Antibody Fv substitutions against phosphocarrier protein HPr

The target is phosphocarrier protein HPr from a Poribacteria bacterium: MATSNVPLLHRLSFRSGSEVMVEKTVTVQNVSGLDMQTAAMIAENSGRFQADIYLQQGSMRANAKSVMGVMMLAARRGSELTIIANGEDEEIAMVRMESLLTEAFEVEVTSP

The starting design is an antibody Fv: VH: QVQLVQSGAEVKKTGSSVKVSCKASGYTFTLLLIHWVRQAPGQALEWMGHFRIYRDTTKYNDKFKGRVTLTVDRSMSTAYMELSSLRSEDTAMYYCKTLAYTSTYWGQGTMVTVSS VL: DIVMTQSPDSLAVSLGERATINCKSSQSLYNSESGKNKLTWYQQKPGQPPKLLIYWGSTLASGVPDRFSGSGSGTDFTLTISSLQAEDVAVYYCQNGPPDVLTFGQGTKVEIK

A model of the two together, with the target as the first chain:
């Protein structure tokens, strides 16, 4: 692992009269896109962070901590999503969310 | 587990400066936000400011009016808080803190005593 | 600037009894985008740094006994210890914060009656 491997890019989004947040655009790598299983995994993992975390596709923004919200984006493999994190642990959250969305998560089927 | 280890207690004269260190381990240093919080004896917690290491940005409590300077040494995974023009009311326990994975991690505290 | 006001300043409770601590903010801590109240509770014992108890107003931090609970919304929040234990003698602080700024209440000292 590279000693300087920090995948988070310097991108800042400002809210009117509010704090700086981080954002990064990624391409969905999951074969099935954001299906129920993947959305549940995203919601569970994003729930580990104090930061607010959103996924945005075009003008649609979903709470990454909501399974239903994530599924309603209907993102397919190859779709571009913008991850937005805002909170004390926003940088850590960004690294984790990027990993979740850019890794091909497939369940290995093992026959008994 | 993130661990924050602070430098030892200091005794300072009014008008001087103090620099407290906070060495972080157990997670990637550049992804942390390090807060500095102090507590005078018998008093409430008081936020002094923070350093967002990845962004290389700081934010300060205006109460201190530029007396606080926060820095980091990335090669040593260490954050620093310098408080200048010390007054007797700056006598306090000084803490660094961070948040990772919904857990809060605090340094053990550095007692700074300011006397004339 | 948000002001955090706790009540009472001190509280004496018998072992096994319920302790209730209130925290009021001068502005709403509810964030409509996230649906969360940005309110944190800490416990601090003498000579120790603060320990996280509750975040988002009501979410129990990892490793915290379930006798602790948080409730309330907007400007009014409550920390409850359902059955006080000897190890719960401490000062309790509420804290608000936009994502990266912290404002603390003045603290509530809890003692055994």
């Amino acid at each position: 692992m590279a000693t300087s491997n920090v995948p988070l890019l310097h991108r800042l989004s400002f809210r009117s009269g509010s704090e700086v947040m981080v954002e990064k655009t990624v391409t969905v790598q999951n074969v099935s896109g954001l299906d129920m299983q993947t959305a549940a995994m995203i919601a569970e993992n994003s729930g580990r962070f104090q930061a607010d975390i959103y996924l945005q596709q075009g003008s649609m923004r979903a709470n990454a901590k909501s399974v239903m919200g994530v599924m309603m984006l209907a993102a397919r493999r190859g779709s571009e999503l913008t991850i937005i994190a805002n909170g004390e642990d926003e940088e850590i959250a960004m690294v984790r969310m990027e990993s979740l969305l850019t890794e091909a998560f497939e369940v290995e089927v093992t026959s008994p | 587990q993130v661990q924050l280890v602070q430098s030892g207690a200091e005794v300072k004269k009014t008008g001087s400066s103090v620099k407290v260190s906070c060495k972080a381990s157990g997670y990637t240093f550049t992804l942390l936000l390090i807060h500095w919080v102090r507590q005078a004896p018998g008093q409430a917690l008081e936020w002094m400011g923070h350093f967002r290491i990845y962004r290389d940005t700081t934010k300060y409590n205006d109460k201190f009016k530029g007396r606080v300077t926060l820095t980091v040494d990335r090669s040593m995974s260490t954050a620093y808080m310098e408080l200048s023009s010390l007054r007797s009311e700056d006598t306090a326990m000084y803490y660094c803190k961070t948040l990772a994975y919904t857990s809060t991690y605090w340094g053990q505290g550095t007692m700074v005593t300011v006397s004339s | 600037d948000i002001v955090m006001t706790q009540s009472p300043d001190s509280l004496a409770v018998s072992l096994g009894e319920r302790a209730t601590i209130n925290c009021k903010s001068s502005q709403s801590l509810y964030n409509s985008e996230s649906g969360k109240n940005k309110l944190t509770w800490y416990q601090q014992k003498p000579g120790q740094p603060p320990k996280l108890l509750i975040y988002w107003g009501s979410t129990l931090a990892s490793g915290v006994p379930d006798r602790f609970s948080g409730s309330g919304s907007g400007t009014d929040f409550t920390l409850t210890i359902s059955s006080l234990q000897a190890e719960d003698v401490a000062v309790y602080y509420c804290q608000n914060g936009p994502p990266d700024v912290l404002t603390f209440g003045q603290g509530t000292k809890v003692e055994i009656k």

All structures here are predicted, and every binding outcome is computed from them rather than measured. Binder residues carry H: or L: for the heavy or light chain, while target residues have no prefix. Numbering is sequential along each chain.

The heavy chain starts over an acidic stretch, where H:His35 and H:Lys97 hold Glu88, and H:Arg52 pairs with Glu90 and Glu91. H:Tyr27 and H:Leu31 rest on helix residues Ile92 and Val95. CDR-H3 and L:Trp56 lie against the Arg48 to Gln50 segment, and CDR-L1 reaches the strand carrying Asp52 and Tyr54.

1. H:Thr102 to Leu alters a CDR-H3 residue that lies against Arg48 and Phe49 and shares a backbone hydrogen bond with Arg48. The models suggest it renders the binder more potent, and it becomes the running best. Leucine loses that bond, as L:Pro99 loses one to Glu88, but extends the packing to Gln50. The larger nonpolar surface probably outweighs the losses.

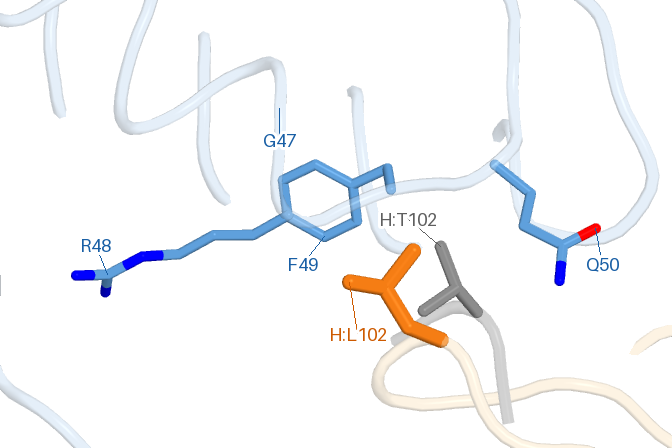
H:Thr102 to Leu beside Arg48, Phe49 and Gln50, with the old side chain gray, the new one orange and target residues blue. Each close-up shows one of several predicted models, with close polar atoms joined by dashes; the text counts only contacts that most of the models share.

2. L:Leu102 to Ile changes a CDR-L3 residue with no lasting target contact. The predicted effect on binding is neutral, and leucine stays. Isoleucine also sits clear of the target, so the conservative swap likely goes unfelt.

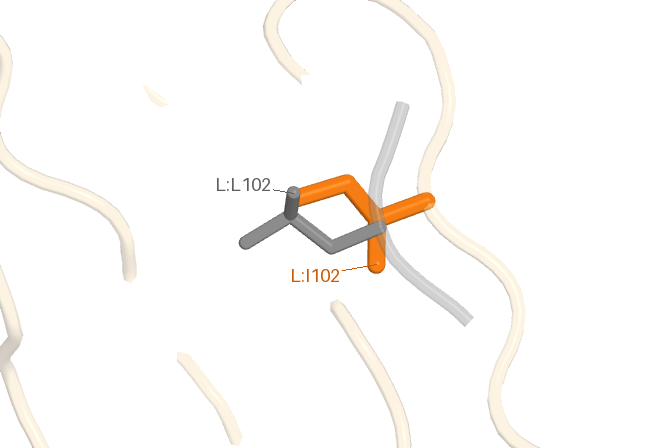
L:Leu102 to Ile, with no target residue near enough to draw.

3. H:Tyr101 to Gly removes a CDR-H3 ring that, in the running best, has no consistent hold on the target. In the prediction this appears to boost binding, and it is carried forward. Glycine only grazes Arg48, so the contacts do not explain the gain, though a more flexible loop might.

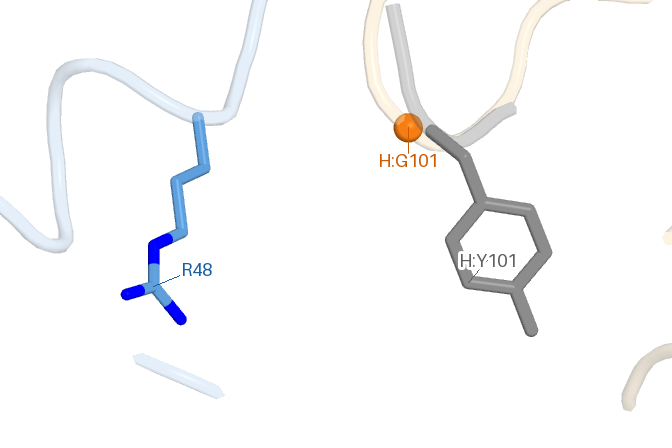
H:Tyr101 to Gly near Arg48.

4. H:Leu99 to Ile, H:Ala100 to Glu and L:Lys38 to Leu come together. H:Leu99 covers Gln50, Glu88 and Asp89, H:Ala100 brushes Ile92, and L:Lys38 forms a salt bridge with Asp52. Predicted affinity falls sharply, and the variant is dropped. Isoleucine keeps the same partners, but glutamate presses on nonpolar Ile92, and both L:Leu38 and L:Ser34 lose Asp52. The misplaced charge and broken salt bridge are plausible causes, though neither is isolated.

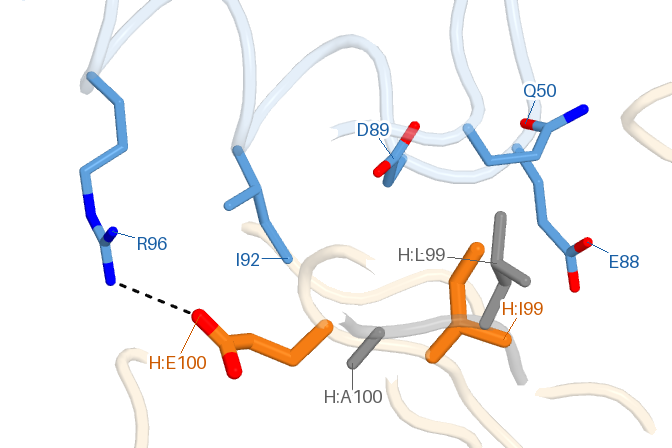
H:Leu99 to Ile and H:Ala100 to Glu among Gln50, Glu88, Asp89 and Ile92.

5. L:Glu33 to Lys reverses the charge of a CDR-L1 residue that rests on Tyr54 and pairs with Arg61. The modelled binder is less potent than the running best, so glutamate stays. Lysine still meets Tyr54 but puts a positive charge near Arg61, probably trading attraction for repulsion.

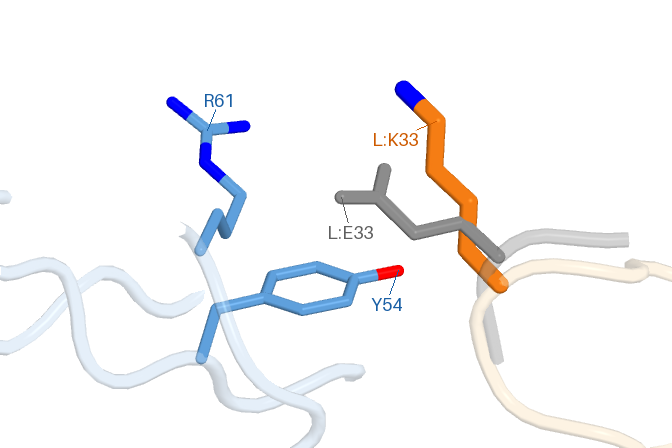
L:Glu33 to Lys beside Tyr54 and Arg61.

6. L:Glu33 to Ser puts a small, uncharged side chain at the same spot by Tyr54 and Arg61. The computed effect is negative, and the substitution is set aside. Serine hydrogen-bonds to Asp52 and Tyr54, and through its backbone to Asn63, but L:Ser34 loses Asp52. These new bonds apparently fail to repay that loss and the missing Arg61 salt bridge.

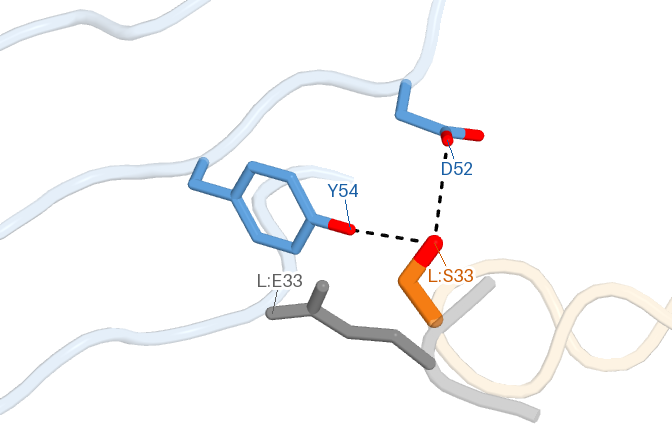
L:Glu33 to Ser near Asp52 and Tyr54, with the old binder overlaid on the new pose.

7. H:Ala100 to Val, L:Gly97 to Ile and L:Pro98 to Asn span both CDR3 loops. The alanine just reaches Ile92, and neither light-chain residue holds the target. Together they appear to boost predicted binding, and all three join the running best. Valine settles on Ile92, isoleucine meets Gln50, and asparagine skims Glu88. Added nonpolar packing is the likely benefit, but no single substitution can claim it.

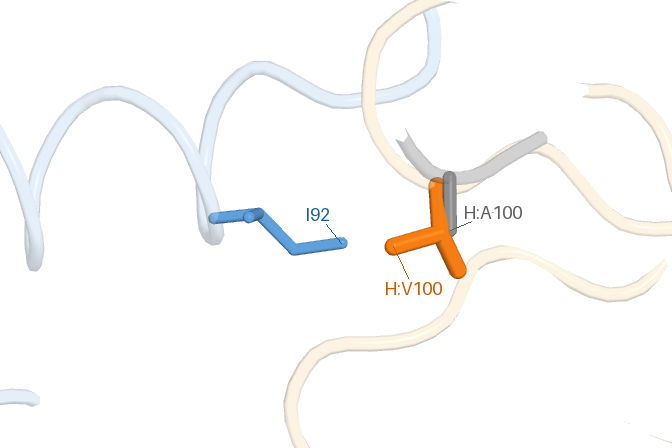
H:Ala100 to Val beside Ile92, with the old binder overlaid on the new pose.

8. H:Arg52 to Ala and H:Arg55 to Lys accompany L:Ile97 to Thr. Both CDR-H2 arginines pair with Glu90 and Glu91, H:Arg55 also lies on Phe14 and Val20, and L:Ile97 touches Gln50. Modelled affinity drops, and the variant is not kept. The pose shifts, with alanine out of contact and lysine turning to the backbone of Glu19 and Met21, while threonine retains Gln50. Losing the salt bridges probably matters most, although the substitutions are not separated.

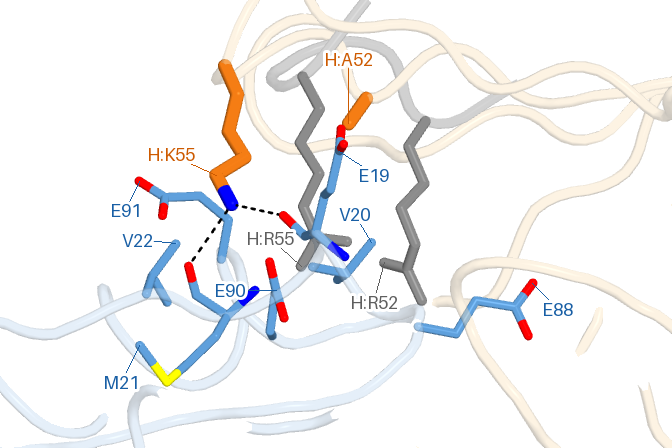
H:Arg55 to Lys and H:Arg52 to Ala near Glu19, Met21, Glu90 and Glu91.

9. H:Leu31 to Ser, H:Leu32 to Ser and L:Trp56 to Lys make three hydrophobic positions polar. In CDR-H1, H:Leu31 sits among Val6, Leu9, Glu91, Ile92 and Val95, and H:Leu32 grazes Ile92. L:Trp56 lies on Gln50. The variant is predicted to be far less potent and is discarded. No reliable pose emerges, so new contacts cannot be read. Lost hydrophobic burial is a reasonable guess.

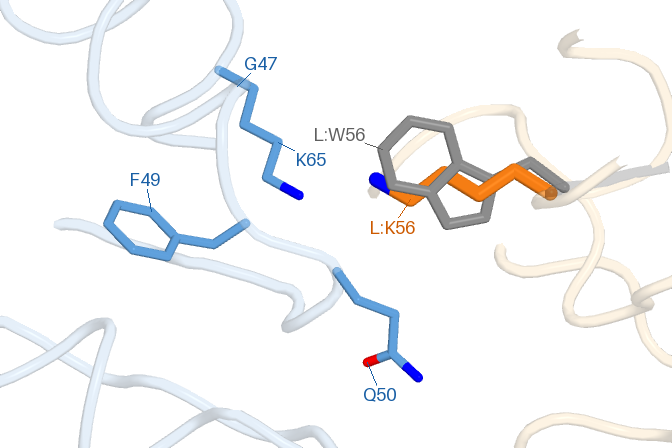
L:Trp56 to Lys near Phe49, Gln50 and Lys65, with the variant overlaid on the earlier pose.

10. H:Thr28 to Asp charges a CDR-H1 position that touches Val6. The expected effect on binding is neutral, and threonine remains. Aspartate loses the contact, suggesting that it contributes little.

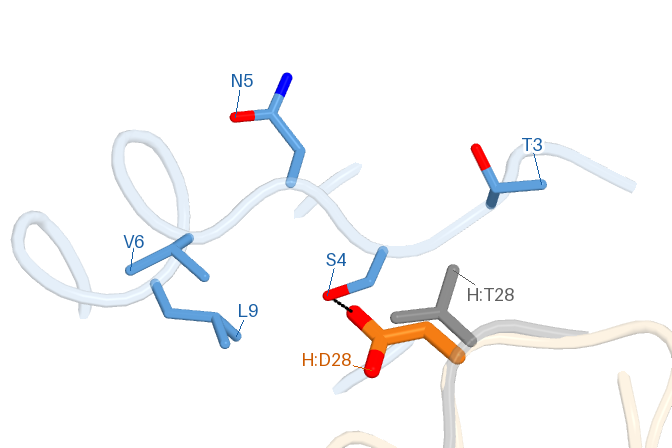
H:Thr28 to Asp near Asn5, Val6 and Leu9.

11. H:Tyr54 to Asp replaces a CDR-H2 ring that lies on Leu9, Leu12 and Phe14 and hydrogen-bonds to the backbone of Leu9 and His10. This appears to compromise predicted binding severely, so tyrosine stays. The variant has no dependable pose. A short, charged side chain probably suits this nonpolar patch poorly, especially with Glu91 nearby.

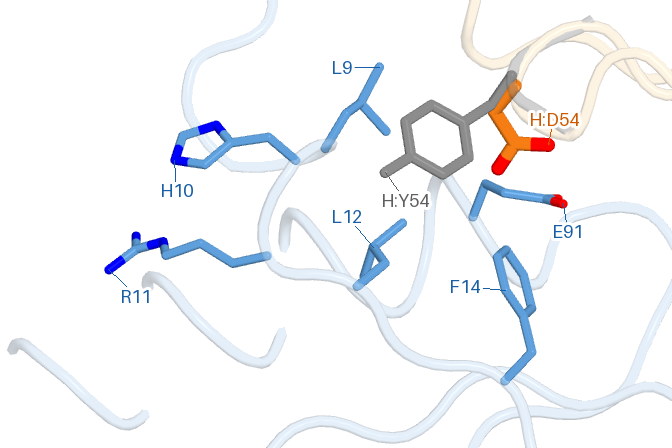
H:Tyr54 to Asp near Leu9, Leu12, Phe14 and Glu91, with the variant overlaid on the earlier pose.

12. H:Val100 to Pro, H:Gly101 to Tyr and L:Glu33 to Asn change residues that respectively pack on Ile92, lightly touch Arg48 to Gln50 and Asp89, and engage Tyr54 and Arg61. Computed affinity stays about the same, and the running best stands. Proline loosens from Ile92, and H:Lys97 loses Glu88. However, tyrosine meets Phe49 and Gln50, and asparagine hydrogen-bonds to Asn63, Lys65 and the Ile53 backbone. Gains and losses may cancel.

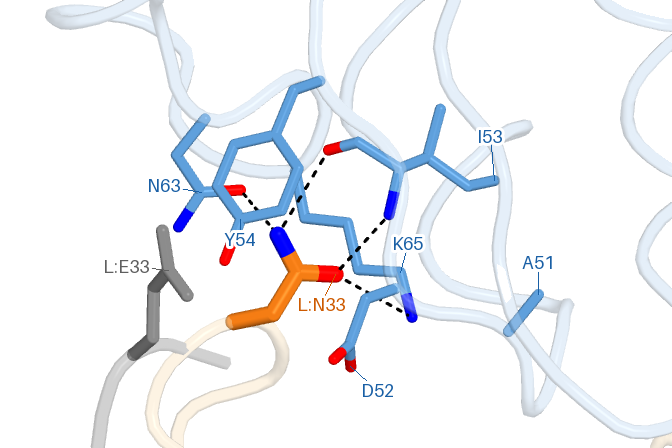
L:Glu33 to Asn among Asp52, Ile53, Asn63 and Lys65, with the old binder overlaid on the new pose.

13. H:Leu33 to Ile and H:Leu99 to Ile come with L:Ser58 to Asp. Both leucines touch Glu88, H:Leu99 also covers Gln50 and Asp89, and the CDR-L2 serine makes no regular contact. The models make this binder much less potent, and it is dropped. H:Ile33 moves to Glu91, H:Ile99 keeps only Glu88, and aspartate stays clear. H:His35 also loses its bond to Glu88. Branching near the backbone may disturb the fit around this loop, though no substitution is tested alone.

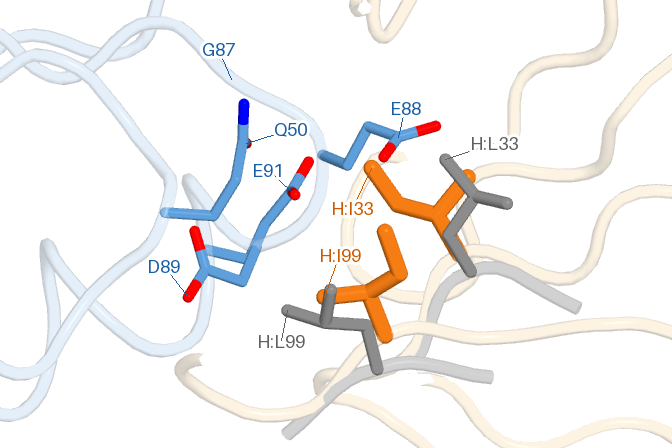
H:Leu99 to Ile and H:Leu33 to Ile around Gln50, Glu88, Asp89 and Glu91.

14. H:Leu99 to Lys brings a positive charge to the residue covering Gln50, Glu88 and Asp89. The predicted effect is negative, and leucine is retained. Lysine loses Asp89 and forms no salt bridge despite its acidic neighbours. The site seems to favor leucine's shape over charge complementarity.

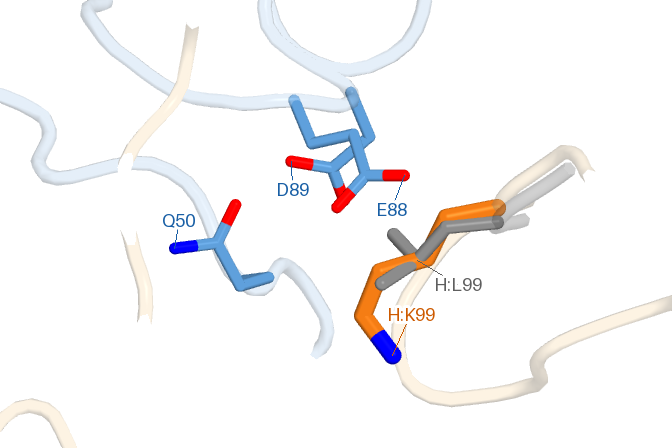
H:Leu99 to Lys beside Gln50, Glu88 and Asp89.

15. H:Tyr54 to Leu, H:Gly101 to Tyr and L:Glu33 to Asn alter the ring on the Leu9 patch, the glycine near Phe49 and the partner of Arg61. In the prediction the combination appears neutral, and it is not adopted. The pose shifts: leucine meets Glu91, tyrosine lies on Phe49 and hydrogen-bonds to Arg96, and the asparagine backbone bonds to target Tyr54. These contacts may compensate for those lost, so H:Tyr54 is not indispensable in every setting.

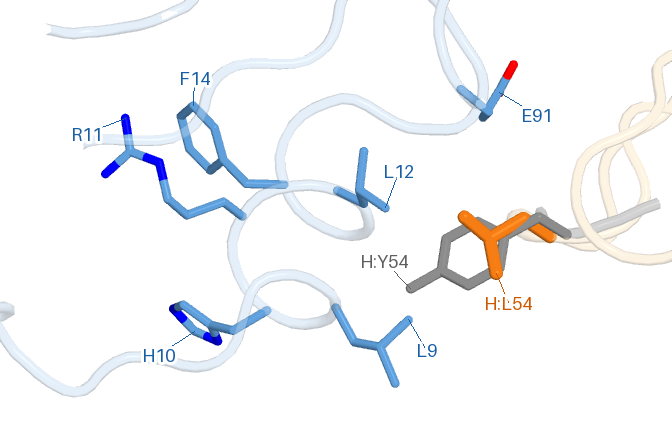
H:Tyr54 to Leu near Leu9, Leu12, Phe14 and Glu91.

The best design overall is variant 7, carrying H:Ala100 to Val, H:Tyr101 to Gly, H:Thr102 to Leu, L:Gly97 to Ile and L:Pro98 to Asn. It has a confidently modelled interface and is predicted to bind far better than the start.

Its sequence is: VH: QVQLVQSGAEVKKTGSSVKVSCKASGYTFTLLLIHWVRQAPGQALEWMGHFRIYRDTTKYNDKFKGRVTLTVDRSMSTAYMELSSLRSEDTAMYYCKTLVGLSTYWGQGTMVTVSS VL: DIVMTQSPDSLAVSLGERATINCKSSQSLYNSESGKNKLTWYQQKPGQPPKLLIYWGSTLASGVPDRFSGSGSGTDFTLTISSLQAEDVAVYYCQNINPDVLTFGQGTKVEIK

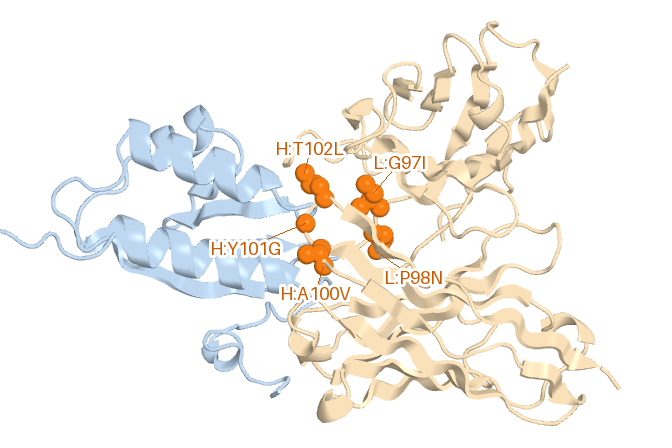
The final complex, with the target pale blue, the binder pale orange and side chains that differ from the start as orange spheres.

The predictions favor nonpolar packing around well-placed charge pairs. Leucine suits H:31 on the Val6, Leu9 and Val95 patch, H:99 over Gln50 and Glu88, and H:102 on Arg48 to Gln50. Tyrosine suits H:54 against Leu12 and Phe14, and glycine suits H:101. With support only from combined substitutions, the models also favor hydrophobic side chains at H:100, L:56 and L:97, arginines at H:52 and H:55 for Glu90 and Glu91, and lysine at L:38 for Asp52. Glutamate at L:33 complements Arg61, though asparagine is tolerated alongside other changes.

The predictions argue against aspartate at H:54, lysine or serine at L:33, and lysine at H:99. Isoleucine at H:99 is also suspect, since both combinations containing it fare very poorly.